The target is a bacterial HTH deoR-type domain-containing protein.

Target sequence: MRDSVGKQISVSERQIKLIEKLKEIGEISVPDARQVLPMVSDDTILRDFNDLVEKKIIKKKGHTKGARYILK

Starting antibody Fv, numbered sequentially along each chain: VH: EVQLVESGAEVKKPGSSVKVSCKASGGTLSRSAISWVRQAPGQGLEWMGGINLLLDRLNYAQKFQGRVTITADRSTSTVYMELSGLRSEDTAVYYCARGGNPLLLDSFDLWGRGTLVTVSS VL: QSVLTQPPSASGTPGQRVTISCSGSSSNIGSKYMYWYQQLPGTAPKLLIYRYNKRPSGVPDRFSGSKSGTSASLAISGLRSEDEADYYCATYDFSSSTSVFGGGTKLTVL

Modelled complex:
């Protein structure tokens, strides 16, 4: 994944953007994440969310297809 | 270029408290993870706790149970560490350090010069 | 007390390769969240290695890190007199969201 100048966006840069959006809107879903990471696949977004859950930074709300995430 | 500027050395009596400051110069703290690490004379590094300003979260090492309080003033880009109930074994240099990953209290890639706190009667 | 165990001292002569070990509980040592810090006499520590084998900008490639089982190692090749310092390993504990330092190793360059 690359930014607008061709530089590859690090995992931490993506995850910071996700957290900032989460703080803004209170809870975040994959569609919300696409608004701040429009060049990133759904699989990568889900991987980033799962990593943040594993690190106890966020928690998953619900267990259906429309999962949302909140700050832990 | 960001620098962490710590407050000056202090001499304290047993049973009192000390509050050390750590100011970010040349940048902001709004997305920073700041830890406090101490080092007694001739001894190793000991992580005390940290504050994640992006997540608004605090974490403390179990050893400092209830004795350490870390706070921040975002308007002055300053983090504080207060240690209460001081004993002679608390004599140490107290460093503040910034985490390289703003989501974690690890990978300390920027350090203050350290603040010597001496506890003596 | 430290969860991470390091030898208290190590030594070598200029040009040699030396290694410093760091061992502890299996879950944290075997992860990517291992770090090494260099502390020159009278100075604050500096990050030398992160994510067990990565070097920050400005750290010479003669410093390298590795892990195996419950151990991590720092290797210094082409040893120089300016490498005489204290070296600390560290880890990050996910379950408590805390950091831990090893006890440190004093490296003497003979």
């Amino acid at each position: 994944m690359r930014d607008s100048v061709g530089k590859q966006i690090s995992v931490s840069e993506r995850q910071i953007k996700l957290i900032e959006k989460l703080k803004e809107i209170g809870e975040i879903s994959v569609p919300d994440a696409r608004q701040v990471l429009p060049m990133v696949s759904d699989d990568t977004i889900l991987r980033d969310f799962n990593d943040l859950v594993e690190k106890k930074i966020i928690k998953k709300k619900g267990h259906t297809k429309g999962a949302r995430y909140i700050l832990k | 270029e960001v620098q962490l500027v710590e407050s000056g050395a202090e001499v304290k009596k047993p049973g009192s408290s000390v509050k050390v400051s750590c100011k970010a110069s040349g940048g902001t703290l709004s997305r920073s993870a700041i830890s406090w690490v101490r080092q007694a004379p001739g001894q190793g590094l000991e992580w005390m706790g940290g504050i994640n300003l992006l997540l608004d979260r605090l974490n403390y090492a179990q050893k400092f149970q209830g004795r350490v309080t870390i706070t921040a003033d975002r308007s002055t880009s300053t983090v504080y560490m207060e240690l209460s109930g001081l004993r002679s074994e608390d004599t140490a240099v107290y460093y503040c350090a910034r985490g390289g990953n703003p989501l974690l209290l690890d990978s300390f890639d920027l350090w203050g010069r350290g603040t010597l706190v001496t506890v003596s009667s | 007390q430290s969860v991470l165990t390091q030898p208290p001292s190590a030594s070598g002569t200029p040009g040699q390769r030396v290694t410093i070990s760091c061992s502890g509980s299996s879950s944290n040592i075997g992860s990517k969240y291992m770090y090494w810090y260099q502390q020159l006499p009278g100075t604050a520590p500096k990050l030398l290695i992160y994510r067990y084998n990565k070097r920050p900008s400005g750290v010479p490639d003669r410093f390298s890190g590795s892990k195996s089982g419950t151990s991590a190692s720092l290797a210094i090749s082409g040893l120089r007199s300016e490498d005489e310092a204290d070296y600390y390993c560290a880890t990050y504990d996910f379950s408590s969201s805390t950091s831990v330092f090893g006890g440190g190793t004093k490296l003497t360059v003979l």

All structures and outcomes here are computed predictions, untested by experiment.

The first substitution is heavy-chain p.Leu54Ile, in CDR-H2, where leucine rests against target Ile16 and Ile19 and hydrogen-bonds through its backbone to Lys23. Taken alone, this variant may well bind as tightly as the parent, which stays. Isoleucine, similarly hydrophobic, keeps those contacts, but the pose shifts and hydrogen bonds to target Lys55 and Lys56 disappear.

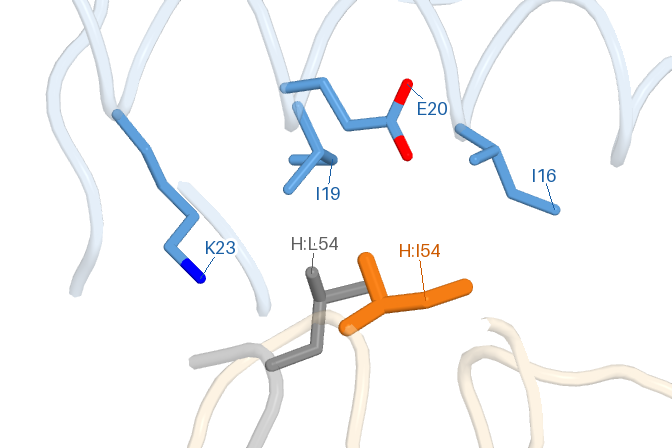
Heavy-chain p.Leu54Ile near target Ile16, Ile19 and Lys23, with the old side chain gray, the new orange and the target blue. Each close-up shows one of several predicted models, with close polar atoms joined by dashes; a bond that most other predictions lack is treated as absent in the text.

Heavy-chain p.Leu55Val and p.Leu104His come together. Leu55 lies against target Ile19 and Ile57, while Leu104 grazes Ile57. This form is predicted to grip less tightly. No reliable pose emerges; shortening one leucine and making the other polar may uncover the hydrophobic patch.

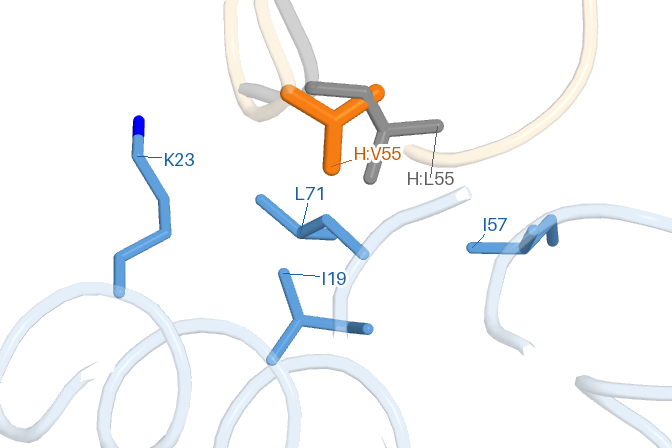
Heavy-chain p.Leu55Val overlaid near target Ile19 and Ile57.

The binder is altered by light-chain p.Phe94Arg and p.Ser95Tyr, in CDR-L3, where Phe94 contacts target Lys55 and Ser95 brushes Lys56. Its modelled grip tightens, and this becomes the parent. Tyr95 takes over packing against Lys55, perhaps because its ring suits lysine's hydrocarbon stem, while Arg94 hardly reaches it. Heavy-chain Arg31 also gains a salt bridge to target Glu13. Neither substitution can claim the credit alone.

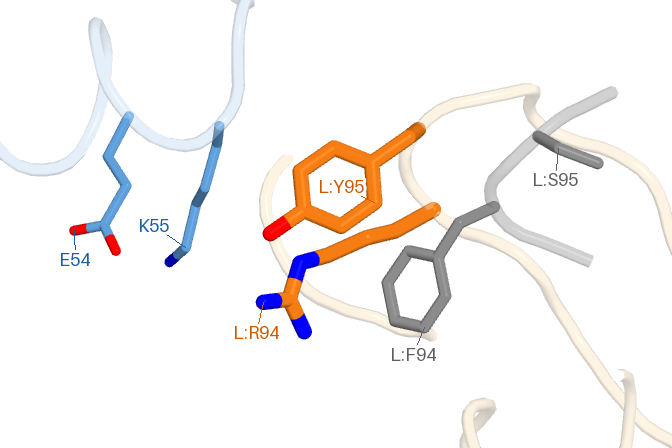
Light-chain p.Phe94Arg and p.Ser95Tyr beside target Glu54 and Lys55.

Heavy-chain p.Leu53Glu is paired with light-chain p.Arg94Thr. Leu53 makes a backbone hydrogen bond to target Lys23, and Arg94 skims Lys55. Placed in the parent, they shift predicted binding very unfavorably. The model cannot settle on a pose, and these few contacts do not explain why.

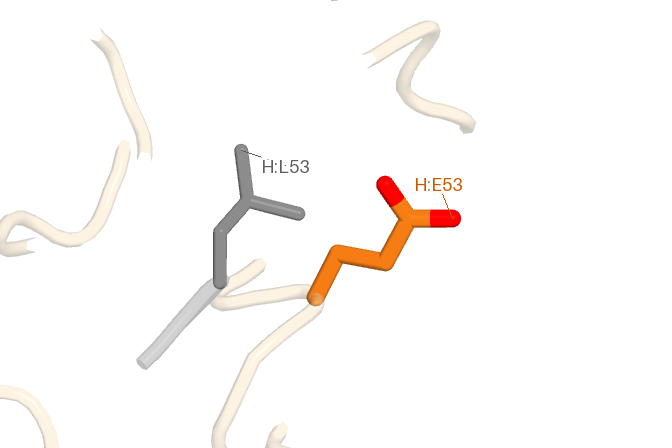
Heavy-chain p.Leu53Glu overlaid, with no target residue close enough to draw.

Heavy-chain p.Leu104Ile and light-chain p.Tyr95Val replace two neighbors of target Lys55, the leucine grazing it and the tyrosine resting on it. They are expected to lower affinity. The binder docks differently, with Ile104 against target Asp3 and Val95 lacking a steady partner, so these branched side chains may support the old arrangement poorly.

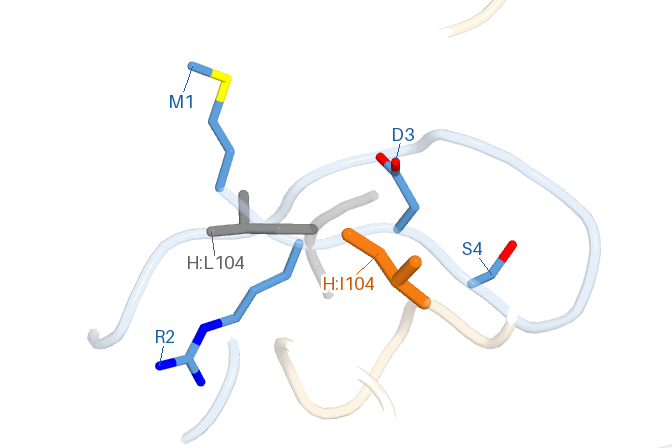
Heavy-chain p.Leu104Ile beside target Arg2 and Asp3.

Heavy-chain p.Leu54Tyr and light-chain p.Tyr95Asp change the residues lying against target Ile16 and Ile19, and against Lys55, respectively. This variant may well bind far less tightly than the parent. Its placement is uncertain. Tyrosine could crowd the isoleucines, though losing the ring at light-chain 95 may also matter.

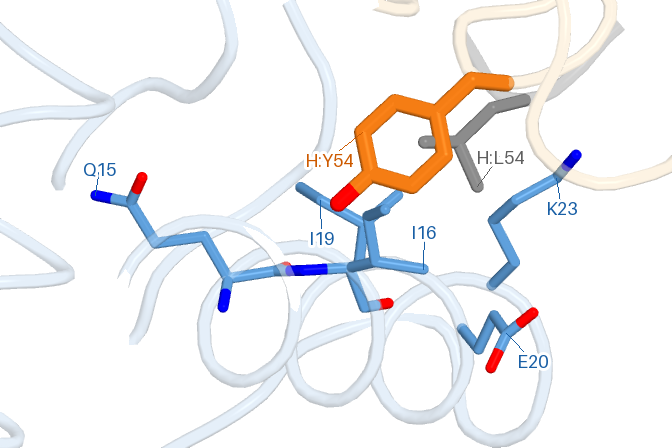
Heavy-chain p.Leu54Tyr overlaid near target Ile16 and Ile19.

Heavy-chain p.Asn101Asp puts a negative charge in CDR-H3, where asparagine just reaches target Ser12. This form is predicted to grip less tightly. Asp101 hydrogen-bonds to target Ser10, but the pose shifts and heavy-chain Leu103 trades target Gln15 for Val11. The new bonds may not repay the cost of confining a charge without a positive partner.

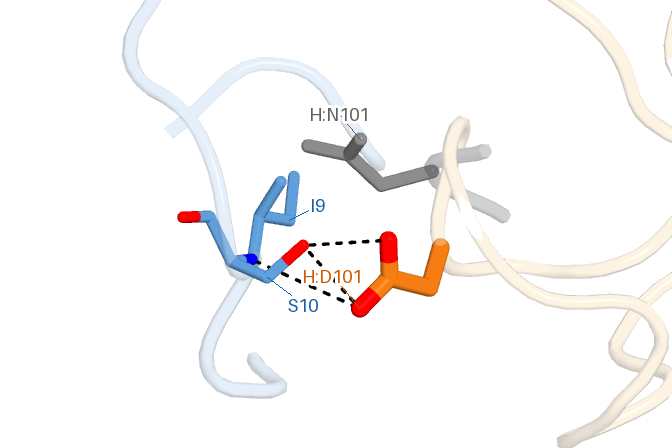
Heavy-chain p.Asn101Asp beside target Ile9 and Ser10.

The binder is again altered by heavy-chain p.Leu54Ile, now alongside light-chain Arg94 and Tyr95. Leucine still contacts target Ile16, Ile19 and Lys23. The modelled grip tightens, making this the parent. Ile54 loses Ile19, but in the shifted pose light-chain Tyr33 and Arg94 both hydrogen-bond to target Glu54. A previously neutral substitution thus seems to help by repositioning the altered light chain.

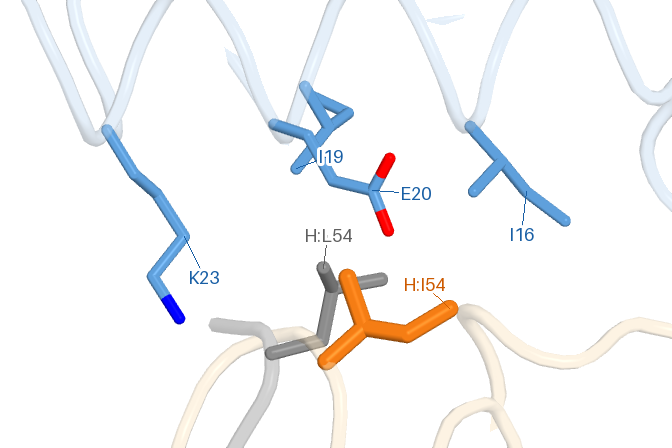
Heavy-chain p.Leu54Ile near target Ile16, Ile19 and Lys23.

Heavy-chain p.Asp56Asn and p.Pro102Met replace an aspartate salt-bridged to target Lys23 and a proline set against Ile16. In the parent, they shift predicted binding very unfavorably. No dependable pose remains. Removing the charge pair or proline's hold on the loop shape could each be responsible.

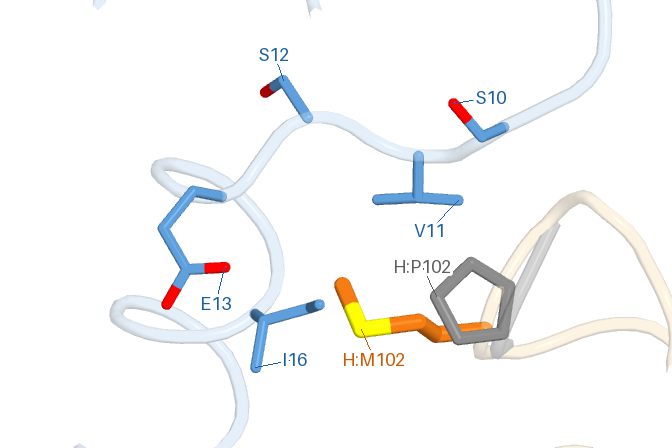
Heavy-chain p.Pro102Met overlaid near target Ser12 and Ile16.

Heavy-chain p.Gly100Ser and p.Leu104Phe both enlarge CDR-H3 residues. Gly100 has no consistent contact, while Leu104 now rests on target Lys55 and Ile57. The pair is expected to lower affinity sharply. Docking becomes uncertain, perhaps because the ring fits poorly or the loop needs glycine's flexibility.

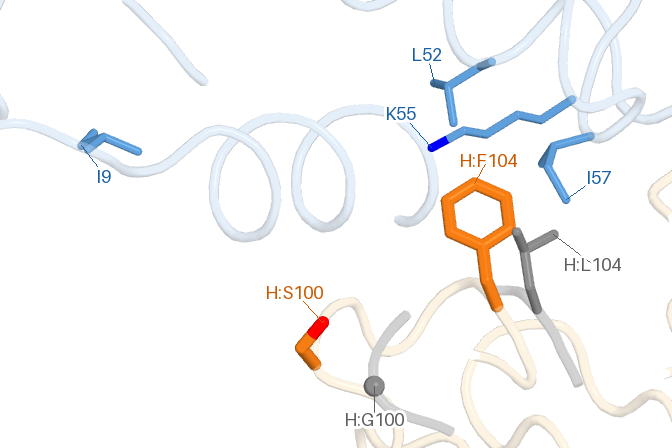
Heavy-chain p.Gly100Ser and p.Leu104Phe with target Leu52, Lys55 and Ile57.

Heavy-chain p.Asn101Met and p.Ser107Glu replace an asparagine now brushing target Lys55 and a serine without steady contact. This variant may well bind far less tightly than the parent. It finds no convincing pose. Methionine may suit the lysine's charged tip poorly, but the glutamate's share is unknown.

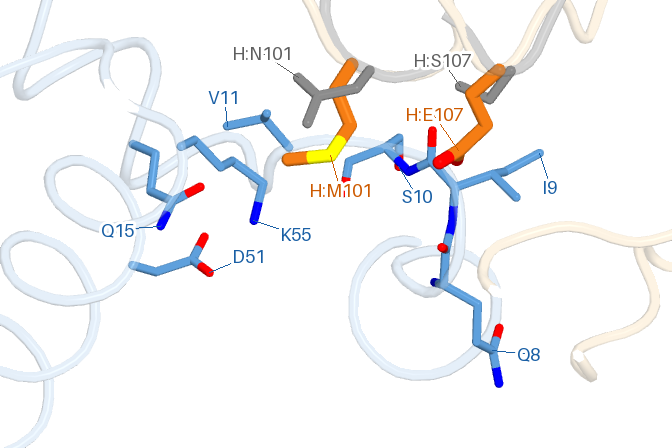
Heavy-chain p.Asn101Met and p.Ser107Glu overlaid near target Asp51 and Lys55.

Light-chain p.Tyr95Asn removes a ring that now leans on target Lys56. This form is predicted to grip about as tightly, so the parent stays. Asn95 keeps the packing and adds a hydrogen bond to Lys56, suggesting that a polar contact can stand in for the ring.

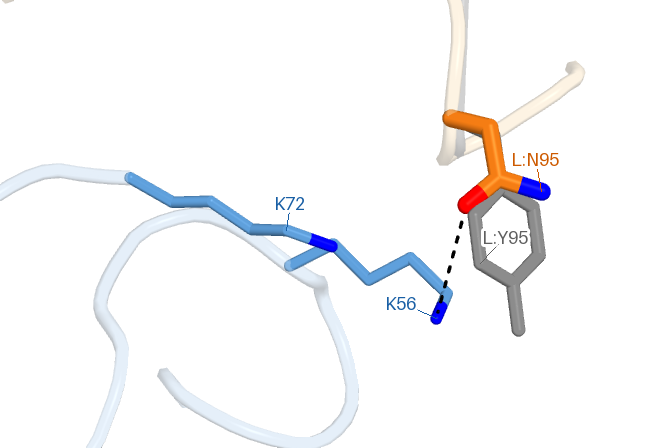
Light-chain p.Tyr95Asn near target Lys56 and Lys72.

The binder is altered by heavy-chain p.Leu55Gly, deleting a side chain that covers target Ile57. Its modelled grip loosens greatly, and no trustworthy pose remains. This single substitution shows that Leu55 matters, probably by burying hydrophobic surface, although glycine may also slacken the loop.

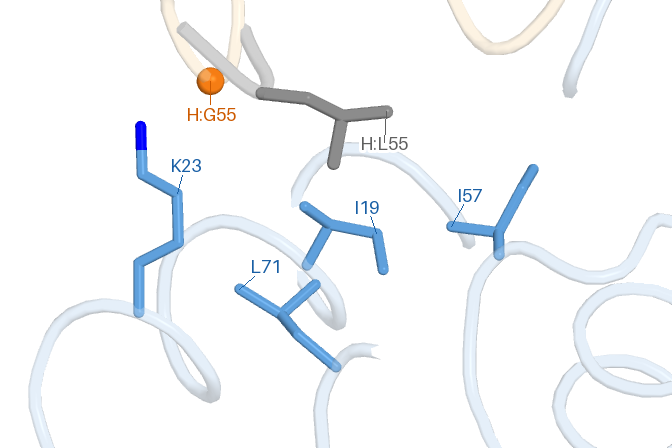
Heavy-chain p.Leu55Gly overlaid near target Ile19 and Ile57.

Heavy-chain p.Asn101Leu and p.Asp109Leu make two polar residues hydrophobic. Asn101 grazes target Lys55, and Asp109 has no stable target contact. Placed in the parent, they shift predicted binding very unfavorably. The pose is unresolved. Leucine offers the lysine no polar partner, and Asp109 may help shape CDR-H3.

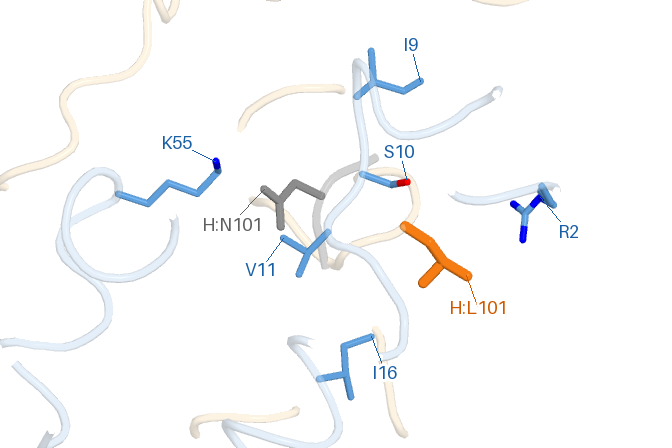
Heavy-chain p.Asn101Leu overlaid near target Val11 and Lys55.

Heavy-chain p.Asn101Asp returns, with light-chain p.Pro56Ala in CDR-L2. Asn101 only skims target Lys55, and Pro56 has no lasting contact. They are expected to raise affinity, and this becomes the parent. The pose shifts and Asp101 forms a salt bridge with Lys55, plausibly supplying the partner it lacked before. Ala56 stays off the target, though an indirect contribution remains possible.

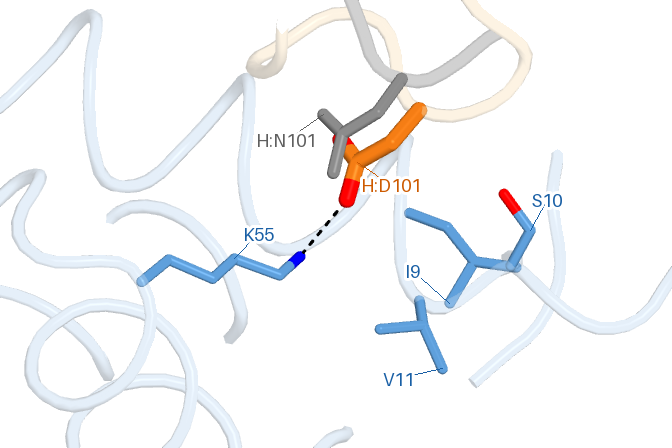
Heavy-chain p.Asn101Asp near target Ser10 and Lys55.

Heavy-chain p.Leu103Phe enlarges a side chain nestled against target Ile19 and Ile57. Taken alone, this variant may well bind far less tightly than the parent. No credible pose is found. Both residues are hydrophobic, so the ring's size or shape is the likely problem.

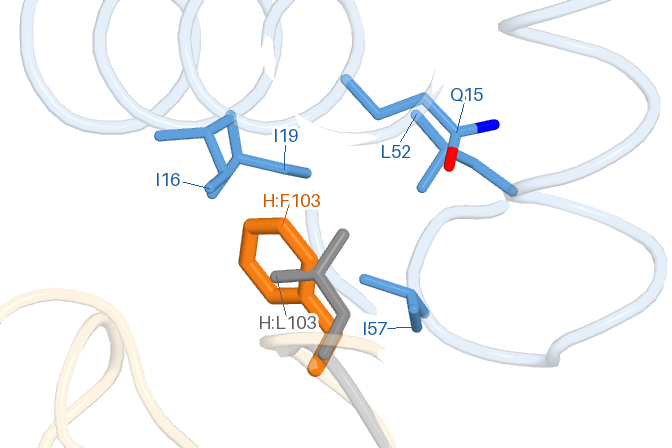
Heavy-chain p.Leu103Phe overlaid near target Ile19, Leu52 and Ile57.

Light-chain p.Arg94Asp and p.Tyr95Asp make CDR-L3 acidic. Arg94 holds target Glu54 by a salt bridge and a hydrogen bond to its backbone, and lies along Lys55 and Lys56; Tyr95 contacts Lys56. This form is predicted to grip less tightly. Both aspartates salt-bridge to Lys56, but position 94 and light-chain Tyr33 lose Glu54, which apparently costs more than the new bridges return.

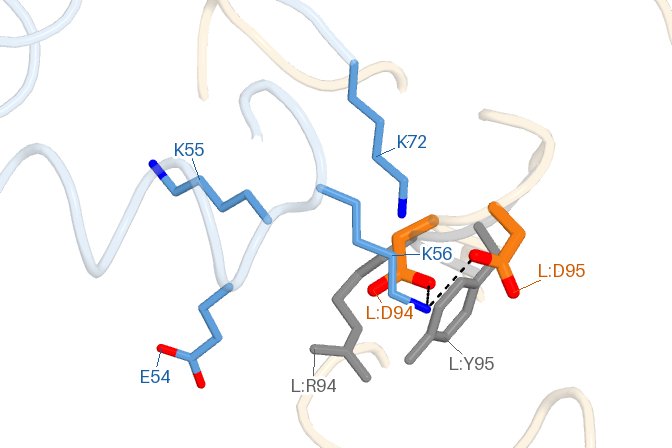
Light-chain p.Arg94Asp and p.Tyr95Asp near target Glu54 and Lys56.

The binder is altered by heavy-chain p.Arg57Leu and light-chain p.Tyr95Thr. Arg57 hydrogen-bonds to the backbone of target Lys72, and Tyr95 rests on Lys56. The modelled grip loosens greatly, with no reliable pose. Since light-chain 95 tolerated asparagine, suspicion falls on the lost arginine bond, though threonine is not cleared.

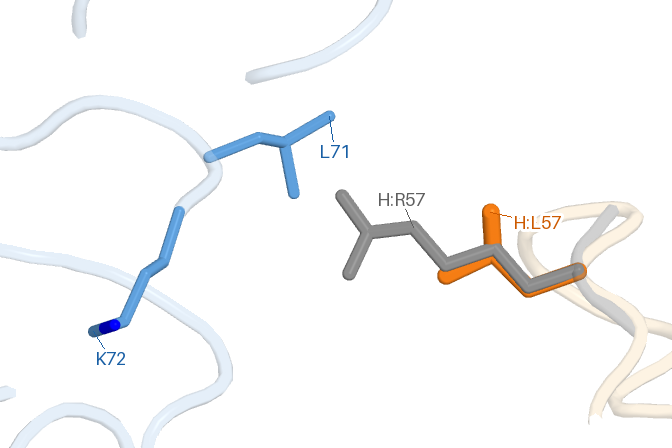
Heavy-chain p.Arg57Leu overlaid near target Leu71 and Lys72.

The best design carries heavy-chain p.Leu54Ile and p.Asn101Asp with light-chain p.Pro56Ala, p.Phe94Arg and p.Ser95Tyr. It is predicted to bind far better than the start, with a confidently modelled interface.

Final sequence: VH: EVQLVESGAEVKKPGSSVKVSCKASGGTLSRSAISWVRQAPGQGLEWMGGINLILDRLNYAQKFQGRVTITADRSTSTVYMELSGLRSEDTAVYYCARGGDPLLLDSFDLWGRGTLVTVSS VL: QSVLTQPPSASGTPGQRVTISCSGSSSNIGSKYMYWYQQLPGTAPKLLIYRYNKRASGVPDRFSGSKSGTSASLAISGLRSEDEADYYCATYDRYSSTSVFGGGTKLTVL

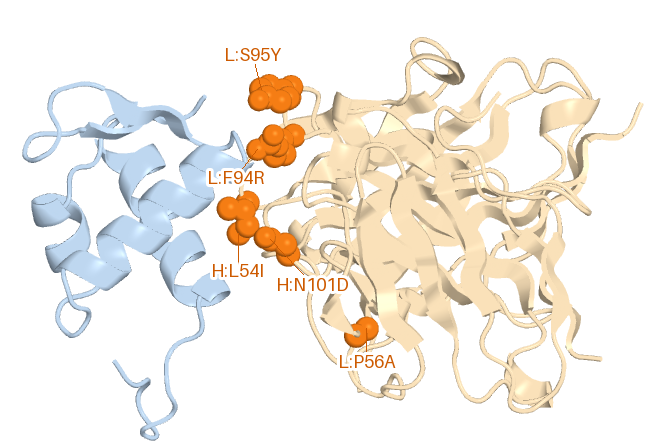
The final complex, with the target pale blue, the binder pale orange and substituted side chains as orange spheres.

The predictions favor aliphatic side chains over target Ile16, Ile19 and Ile57: heavy-chain Ile54, Leu55, Leu103 and Leu104, with Pro102 alongside. Single substitutions support Ile54 once CDR-L3 is altered, and argue against stripping Leu55 to glycine or enlarging Leu103 to phenylalanine. Every variant introducing a ring among these positions fares worse, though most carry a second change.

Around that patch, the predictions favor matched polar partners: heavy-chain Asp56 for target Lys23, heavy-chain Asp101 for target Lys55, heavy-chain Arg57 for the target's Lys72 backbone, and light-chain Arg94 and Tyr33 for target Glu54. Light-chain 95 accepts tyrosine or asparagine against target Lys56. They disfavor giving up Glu54 for extra lysine bridges, and adding an acid where the pose offers it no positive partner.